The target is MPN domain-containing protein.

Target sequence: MIYRESRTGKQGVLESPVGINQPAKRVEIVKLKMVKESSLLYKERRVKSPEDASLLFKQFLDEADREYFIVLCLDIKNQPTAINVCHIGSLNSSIVHPREVLKPAIISNAASIIVAHNHPSNDPTPSREDLEVTKRLMEAGKVVGIDVLDHLIVCEESFISLKEKGHM

Starting nanobody, numbered sequentially and not by an antibody scheme: EVQLVESGGGLVQPGRSLTLSCAASGSLTDDDVLGWYRQAPGKQRELVAAILEEFTNYADSVKGRFTISRDNAKNSIYLQMNSLRPEDTALYYCARISLLPGGRAYWGQGTQVTVSS

Predicted starting complex, target first:
């Protein structure tokens, strides 16, 4: 293991001399940040319904041949501020890690989020995994202070709202 | 079963500082969302601060004055509260939720913070 050296129970050396023929190693100082990739115009100022949200999501889910999980970040007035594609899965997988949804939301300073994913099969019926991840996101969102308002399952010409179907 | 025990509350004058601590009975991991909430009499419980890995979220009313932190080696979560104001008076709760499958939210019993002259 390159990282961990053998130890004899002693403290590590805090400083070592620079070798005559080895210059110091540059260590990059980095940040995790959101980078704008593109933008869209939203004719409404607020997202007031699942129908409003579905219009925004359709642009990312049109022609999709696999599952995508997308987060729409909203401010306190329910105005969209960012859309992030959080996960791309196989057609036979619905694994979504809540930390990968919540981290972009925190970085974006979202007051609330609406999440969406597509079923390439064009069947909007939620899987058990869809329902479980939704429940986990809602619970974690309450603790982190970001409300999960809805989860949409989007197909070519239709969608369902898990909130309107009573799953939330 | 996870238990959370808050401590460090008390009576302080405006402008002073307090540090709240929350001891968790189980090991803390990067899959945990940890937070501090508060509830003043007659009001709803509100977020104060939350942390997931290194990412933090603060209520606007405390931003710049309060700092959340965690120490996984001590299984502890902290809230440093500076420049306290009378409107910070509340019962402060620690919360934890695991993002792993089957994860549940856990809440402490609360510690009282009172800011008055």
């Amino acid at each position: 293991m390159i990282y961990r050296e053998s130890r004899t129970g002693k403290q590590g050396v805090l400083e070592s001399p620079v070798g005559i023929n080895q210059p110091a190693k540059r260590v990059e100082i980095v940040k995790l940040k959101m980078v704008k990739e593109s933008s869209l115009l939203y004719k409404e100022r607020r997202v007031k319904s699942p129908e409003d949200a579905s219009l925004l999501f359709k642009q990312f889910l049109d022609e999709a041949d696999r599952e995508y999980f997308i987060v729409l970040c909203l401010d306190i007035k329910n105005q969209p501020t960012a859309i992030n594609v959080c996960h791309i899965g196989s057609l036979n997988s619905s694994i979504v890690h809540p930390r990968e949804v919540l981290k972009p939301a925190i970085i974006s300073n979202a007051a609330s989020i609406i999440v969406a994913h597509n079923h390439p099969s064009n069947d909007p019926t939620p899987s058990r995994e869809d329902l479980e991840v939704t429940k986990r996101l809602m619970e974690a969102g309450k603790v982190v202070g970001i409300d999960v308002l809805d989860h949409l399952i989007v197909c070519e010409e239709s969608f369902i709202s898990l909130k309107e179907k009573g799953h939330m | 079963e996870v238990q959370l025990v808050e401590s460090g509350g008390g009576l302080v004058q405006p402008g002073r500082s307090l540090t709240l601590s929350c001891a968790a009975s189980g090991s803390l991991t990067d899959d945990d969302v940890l937070g501090w909430y508060r509830q003043a009499p007659g009001k709803q419980r509100e977020l104060v601060a939350a942390i997931l890995e290194e990412f933090t979220n603060y209520a606007d009313s405390v931003k710049g004055r309060f700092t959340i932190s965690r120490d996984n080696a001590k299984n502890s979560i902290y809230l440093q509260m500076n420049s306290l104001r009378p409107e910070d008076t509340a019962l402060y709760y620690c919360a934890r939720i695991s993002l792993l499958p089957g994860g549940r939210a856990y809440w402490g019993q609360g510690t009282q913070v009172t800011v008055s002259s």

All structures and binding effects described here are predicted by computation, and none has been measured.

What does G103D do in the binder's CDR3? The starting design, which serves as the first reference, has no reliable placement on the target, so the contacts of Gly103 are unknown.

The variant is predicted to bind more weakly. Its placement is also uncertain, leaving no contacts to explain the result.

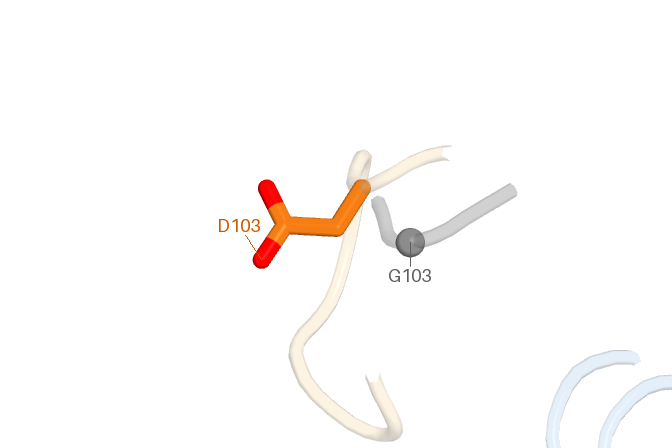
G103D is shown with the old residue in gray and the new one in orange, and no target residue (blue when drawn) is close enough to appear. In every panel, a dashed line is a polar contact in that particular model; some don't hold up in repeat predictions, and the text doesn't count them.

How does A105N fare? Ala105 is also in CDR3, with no partner that can be assigned on the target.

This replacement is expected to hurt. The larger, more polar Asn105 brings no clear binding mode, and the cause remains open.

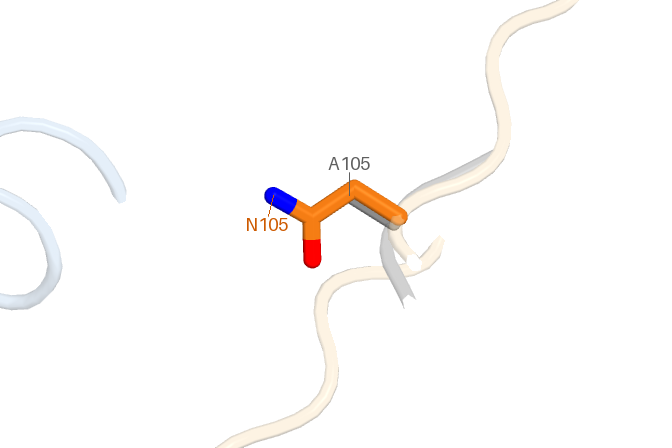
A105N is shown with the old binder superposed and no target residue within drawing distance.

What follows from L52E, which puts a negative charge in CDR2? What Leu52 touches in the reference is unresolved.

The variant scores below the reference and still has no dependable position on the target. Losing a hydrophobic side chain may matter, but no contacts are available to support that idea.

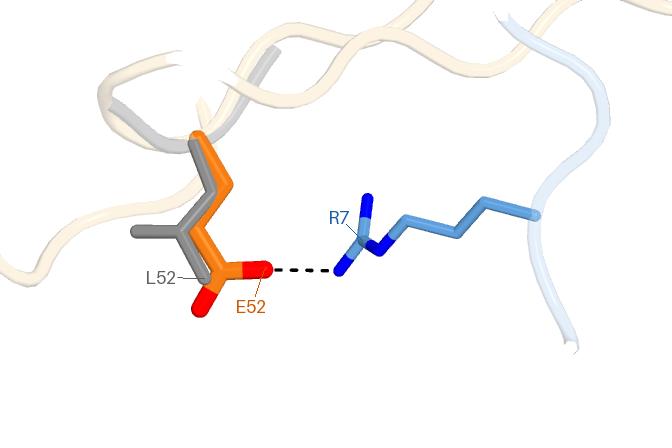
L52E is shown near target Arg7, with the old binder superposed.

What is the effect of N57L, a change from polar to hydrophobic in CDR2? Asn57 likewise has no known partners in the starting design.

The variant underperforms in silico. Leu57 cannot be placed with confidence either, so the drop goes unexplained and the starting design remains the reference.

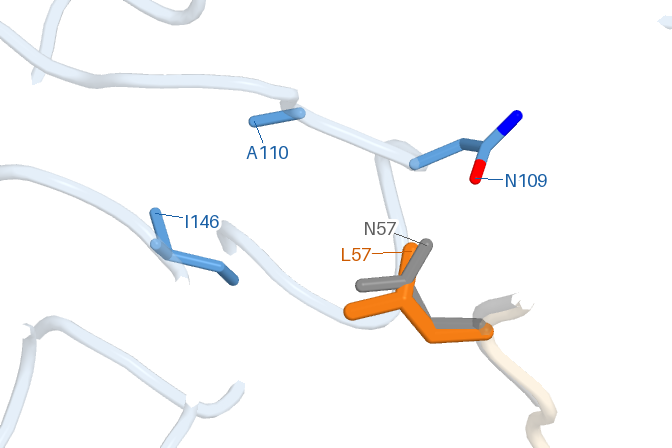
N57L is shown near target Asn109, Ala110 and Ile146, with the old binder superposed.

How does F55V compare? It exchanges a CDR2 aromatic ring, whose contacts are undefined, for a small branched side chain.

The variant is predicted to bind more tightly and becomes the reference. The complex is now well defined, with Val55 resting against Lys103, Ile106 and Ile107 on a target helix. Valine probably fits this largely nonpolar patch more easily than the bulky ring does.

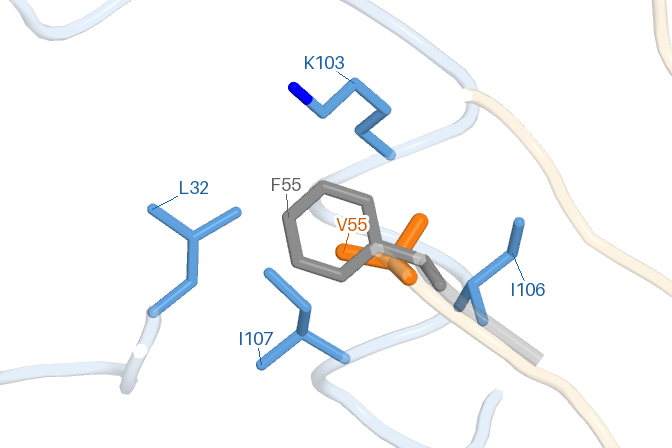
F55V is shown with target Leu32, Lys103, Ile106 and Ile107.

What happens when D32N, N57L and I97A are added together? In the reference, Asp32 of CDR1 has no lasting contact, Asn57 hydrogen-bonds to the backbone of target Val144, and Ile97 of CDR3 lies against target Glu139, Ala140 and Val143.

This variant is expected to be a much stronger binder, and all three replacements pass into the new reference. Asn32 still has no steady partner, Leu57 only grazes target Ile106, Asn109 and Val144, and Ala97 keeps the contact with target Val143. Elsewhere, binder Val33 gains packing on target Ala140, binder Pro101 meets target Arg136, and framework Tyr37 hydrogen-bonds to the backbone of target Gly145. Binder Glu53 stops packing against target Lys103.

A smaller residue at 97 may let the surfaces settle closer, but no single replacement can take the credit. N57L scores lower alone in the starting design, so it could be a passenger here.

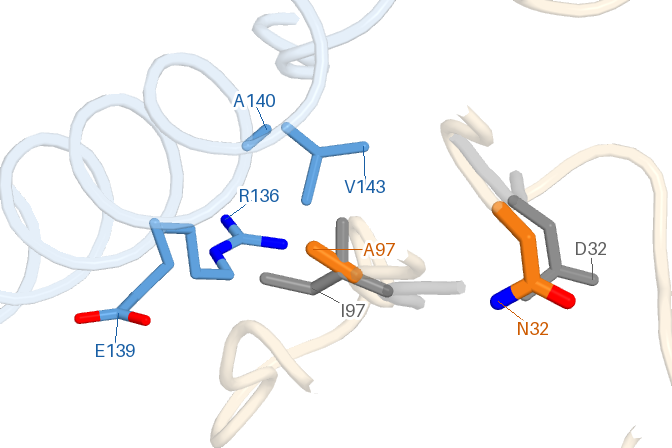
I97A and D32N are shown with target Arg136, Glu139, Ala140 and Val143.

Where does E53G rank? Glu53, in CDR2, forms salt bridges with target Arg99 and Lys103.

It scores below the reference. Gly53 makes no persistent contact, and binder Val33 leaves target Ala140, although binder Leu47 gains packing on target Val144. The likely cost is the missing carboxylate beside the target's positive charges.

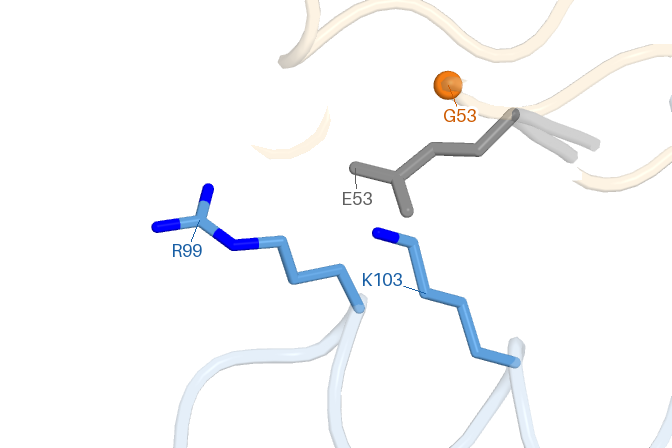
E53G is shown with target Arg99 and Lys103.

What does P101D do to the design? In CDR3, the ring of Pro101 sits against target Arg136.

Much weaker binding is predicted. Although aspartate could in principle pair with arginine, Asp101 finds no stable partner. The backbone hydrogen bond from binder Leu99 to target Arg136 disappears, as does the packing of binder Ala105 on target Lys142. These wider losses suggest that proline helps hold the loop in shape.

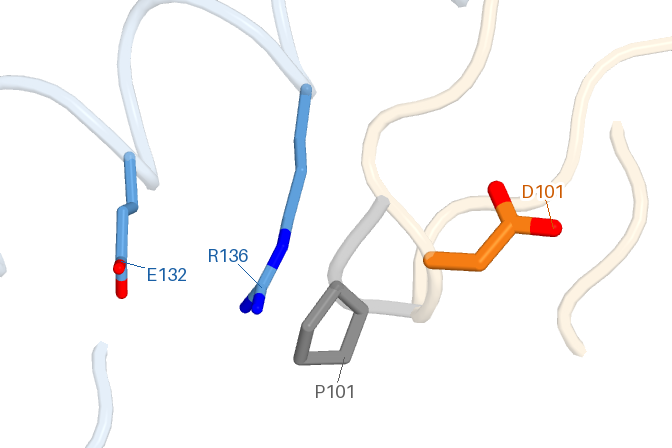
P101D is shown with target Glu132 and Arg136.

How do G35Y, L52I and L100I perform as a set? Gly35 in CDR1 lightly touches target Val143, and Leu100 in CDR3 brushes target Arg136. Leu52 nestles among target Arg99, Leu102, Lys103 and Ile106.

The variant underperforms badly in silico and can no longer be placed reliably. Tyrosine may crowd the space near target Val143, or isoleucine's different branching may fit poorly at binder position 52, but the effects cannot be separated.

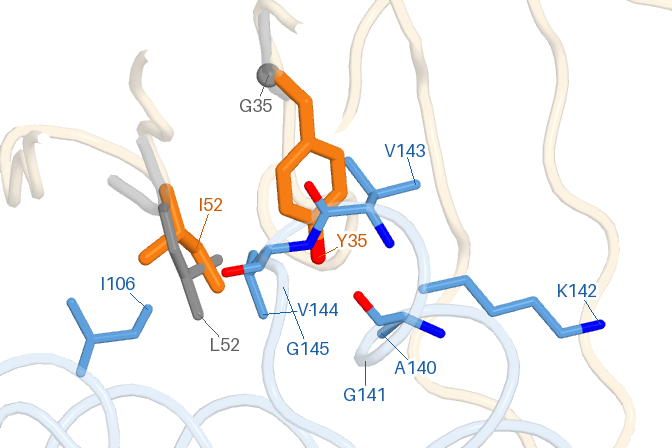
L52I and G35Y are overlaid on the reference complex, with target Ile106 and Ala140 through Gly145.

What comes of shortening a CDR2 acid with E54D? Glu54 packs against target Leu32 and forms a salt bridge with target Lys103.

Predicted binding is about the same, and the reference stays as it is. Asp54 keeps the salt bridge and gives up the packing, which suggests that the contact with target Leu32 adds little.

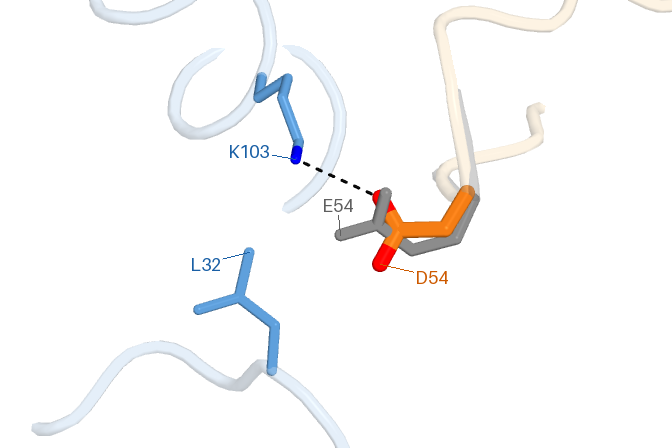
E54D is shown with target Leu32 and Lys103.

What about L57R? Leu57 makes only glancing contact with target Ile106, Asn109 and Val144.

The variant outperforms the reference in silico and takes its place. Arg57 packs against target Ile106 and Ile146 and hydrogen-bonds to the backbone of target Ala110, Val144 and Gly145. Binder Glu53 also regains its packing on target Lys103.

Arginine seems suited to this site because its long stem can lie on nonpolar side chains while its tip donates hydrogen bonds to backbone carbonyls. Leucine's side chain has no donor, and the shorter asparagine bonds only to target Val144.

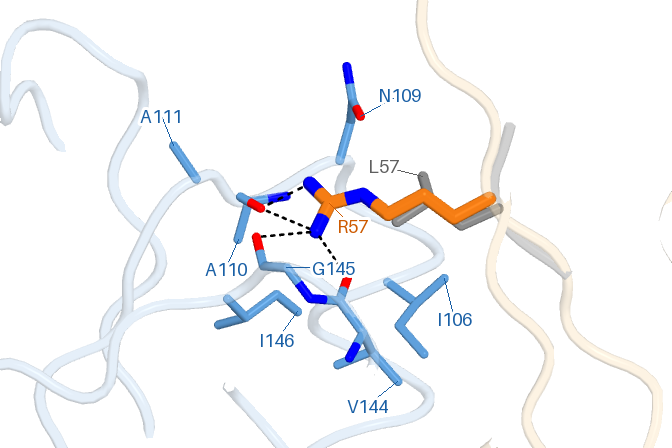
L57R is shown with target Ile106, Asn109, Ala110, Val144, Gly145 and Ile146.

How does the design respond to L52W? Leu52 contacts target Arg99, Leu102, Lys103 and Ile106 along one face of a helix.

The replacement is expected to hurt severely, and no convincing binding mode remains. Tryptophan is probably too large for the space that leucine fills. Together with the earlier glutamate result, this points to a preference for a medium-sized hydrophobic residue.

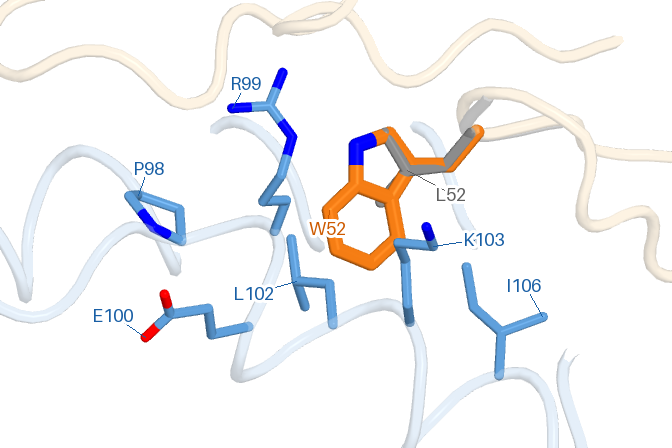
L52W is overlaid on the reference complex, with target residues including Arg99, Leu102, Lys103 and Ile106.

What happens when G102I adds a side chain in CDR3? The backbone of Gly102 hydrogen-bonds to target Glu132.

The variant is predicted to bind far more weakly. Ile102 loses that bond and merely skims target Arg136. Binder Leu99 loses its hydrogen bond to that arginine, binder Pro101 stops packing on it, and binder Arg57 lets go of the target's Gly145 backbone. Glycine may allow a turn or a close approach that a branched residue cannot manage.

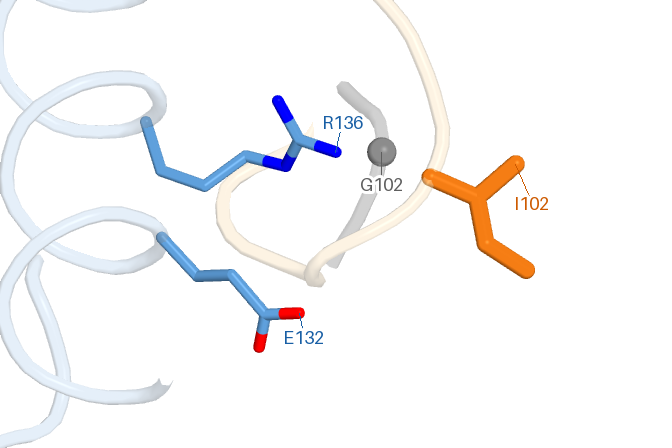
G102I is shown with target Glu132 and Arg136.

How does E54D fare now that the binder carries Arg57? In this reference, Glu54 has just its salt bridge to target Lys103.

The variant scores about level with the reference and is not carried forward. Asp54 makes the same salt bridge, so either length of acid appears to serve.

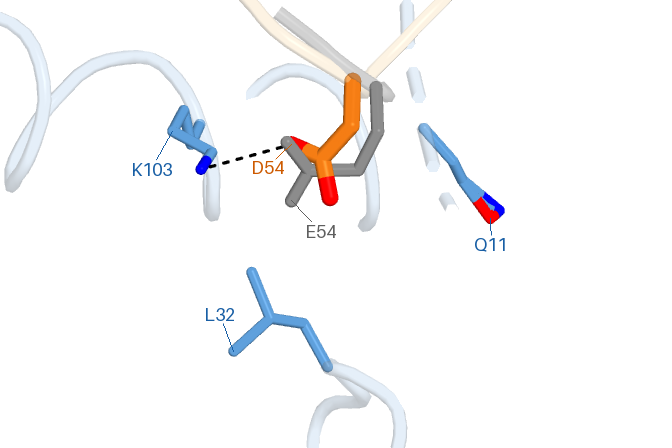
E54D is shown with target Gln11, Leu32 and Lys103.

What results from the aromatic replacements E54Y, A95F and P101W together? Glu54 pairs with target Lys103, while in CDR3 Ala95 lies against target Val143 and Pro101 against target Arg136.

The variant is expected to be a much weaker binder, and its position on the target becomes uncertain. A lost charge pair, crowding at binder position 95 and a reshaped CDR3 are all plausible causes, though none is isolated here.

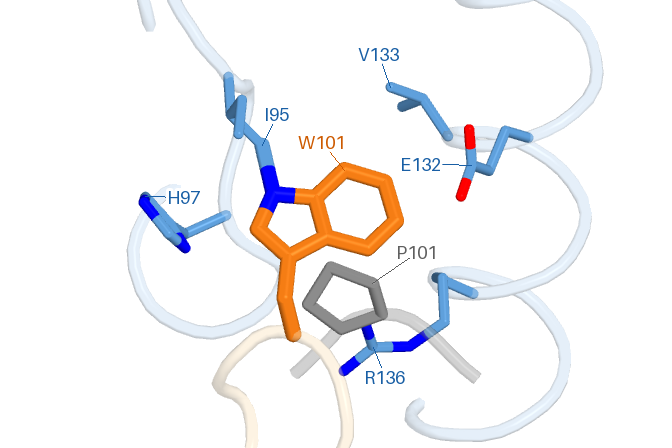
P101W is shown with target Ile95, His97, Glu132, Val133 and Arg136.

What does L100V change? Leu100 has only a marginal contact with target Arg136.

Predicted binding is essentially unchanged, so the reference keeps leucine. Val100 touches the arginine just as lightly, and binder Pro101 gains packing on target Glu132. Target Arg99 loses its hydrogen bond to the backbone of binder Asp30 and its packing with binder Glu53. These shifts may be minor or may offset one another.

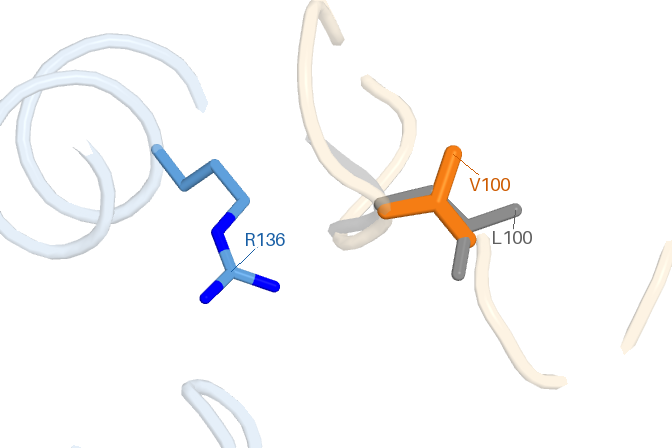
L100V is shown with target Arg136 and the old binder superposed.

How does the combination of L34Q, A97V and L99Y compare? Leu34 in CDR1 grazes target Val143, and Ala97 packs against that same valine. Leu99 in CDR3 lies on target His97, Pro98 and Arg99, while its backbone hydrogen-bonds to target Arg136.

The variant scores far below the reference, with no trustworthy placement from which to read contacts. Glutamine might disturb the nanobody's core, or tyrosine might not fit at 99. Extra bulk at 97 could contribute, although an earlier reference forms a clear complex with the still larger isoleucine there.

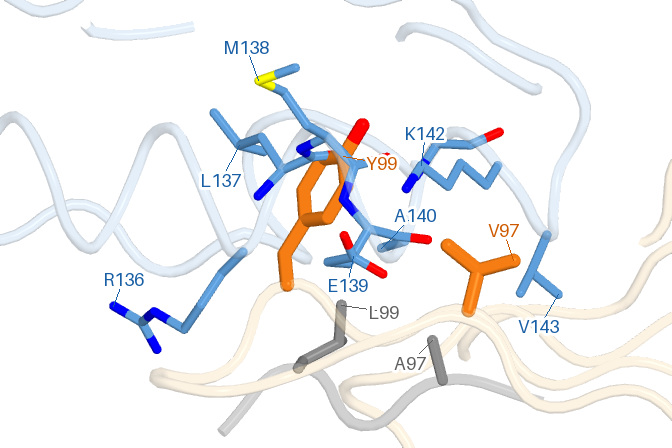
L99Y and A97V are overlaid on the reference complex, with target Arg136 through Val143.

What if L100G removes a side chain altogether? Leu100 still only brushes target Arg136.

The replacement is expected to be roughly neutral, and the reference stands. Gly100 remains in faint contact with the arginine, and binder Asp31 gains a hydrogen bond to target His97. As with valine, target Arg99 loses the backbone bond with binder Asp30 and the packing with binder Glu53. The side chain at 100 apparently contributes little.

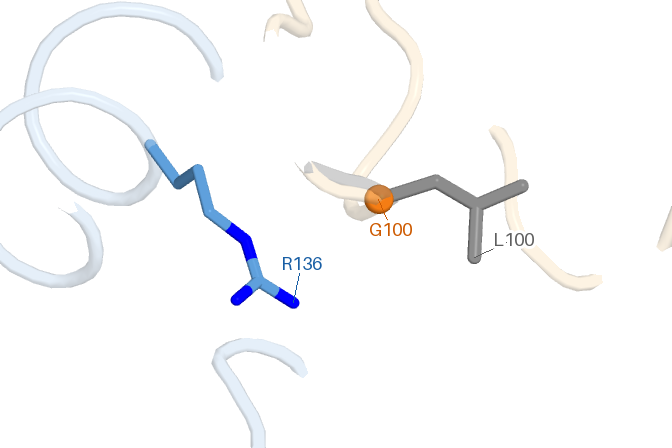
L100G is shown with target Arg136.

The best design overall is the variant made by L57R. It differs from the start by D32N, F55V, N57R and I97A, has a confidently modelled interface, and is predicted to bind far more tightly.

Final sequence: EVQLVESGGGLVQPGRSLTLSCAASGSLTDDNVLGWYRQAPGKQRELVAAILEEVTRYADSVKGRFTISRDNAKNSIYLQMNSLRPEDTALYYCARASLLPGGRAYWGQGTQVTVSS

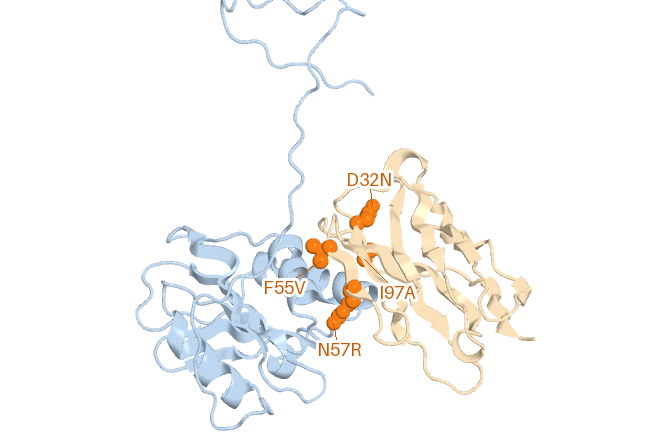
The whole final complex is shown with the target in pale blue, the binder in pale orange and the side chains that differ from the start as orange spheres.

Against the target helix running from Pro98 to Ile107, the predictions favor modest hydrophobic side chains flanked by acids. Binder Leu52 and Val55 supply the packing, while binder Asp31, Glu53 and Glu54 pair with the positive patch of target Arg99 and Lys103. Aspartate does about as well at 54. At binder position 57, the preference is for a long hydrogen-bond donor, arginine, that reaches the target backbone at Ala110, Val144 and Gly145.

Around target Val143 and Val144, the favored design presents small residues, namely Val33, Ala50, Ala95 and Ala97, though none is tested alone. Its framework Tyr37 bonds to the nearby target backbone, and its Ala105 and Trp107 lie against target Lys142. Facing target Glu132 and Arg136, the predictions favor a CDR3 that keeps Pro101, Gly102 and the backbone hydrogen bond of Leu99, whereas position 100 accepts leucine, valine or glycine.

The replacements to avoid in the binder, on these predictions, are large aromatics at 52 or 55, an acid at 52, glycine in place of the acid at 53, aspartate at 101 and a bulky residue at 102. Combinations that add aromatic bulk at 35, 95, 99 or 101 also score poorly, although the share of each replacement is unknown.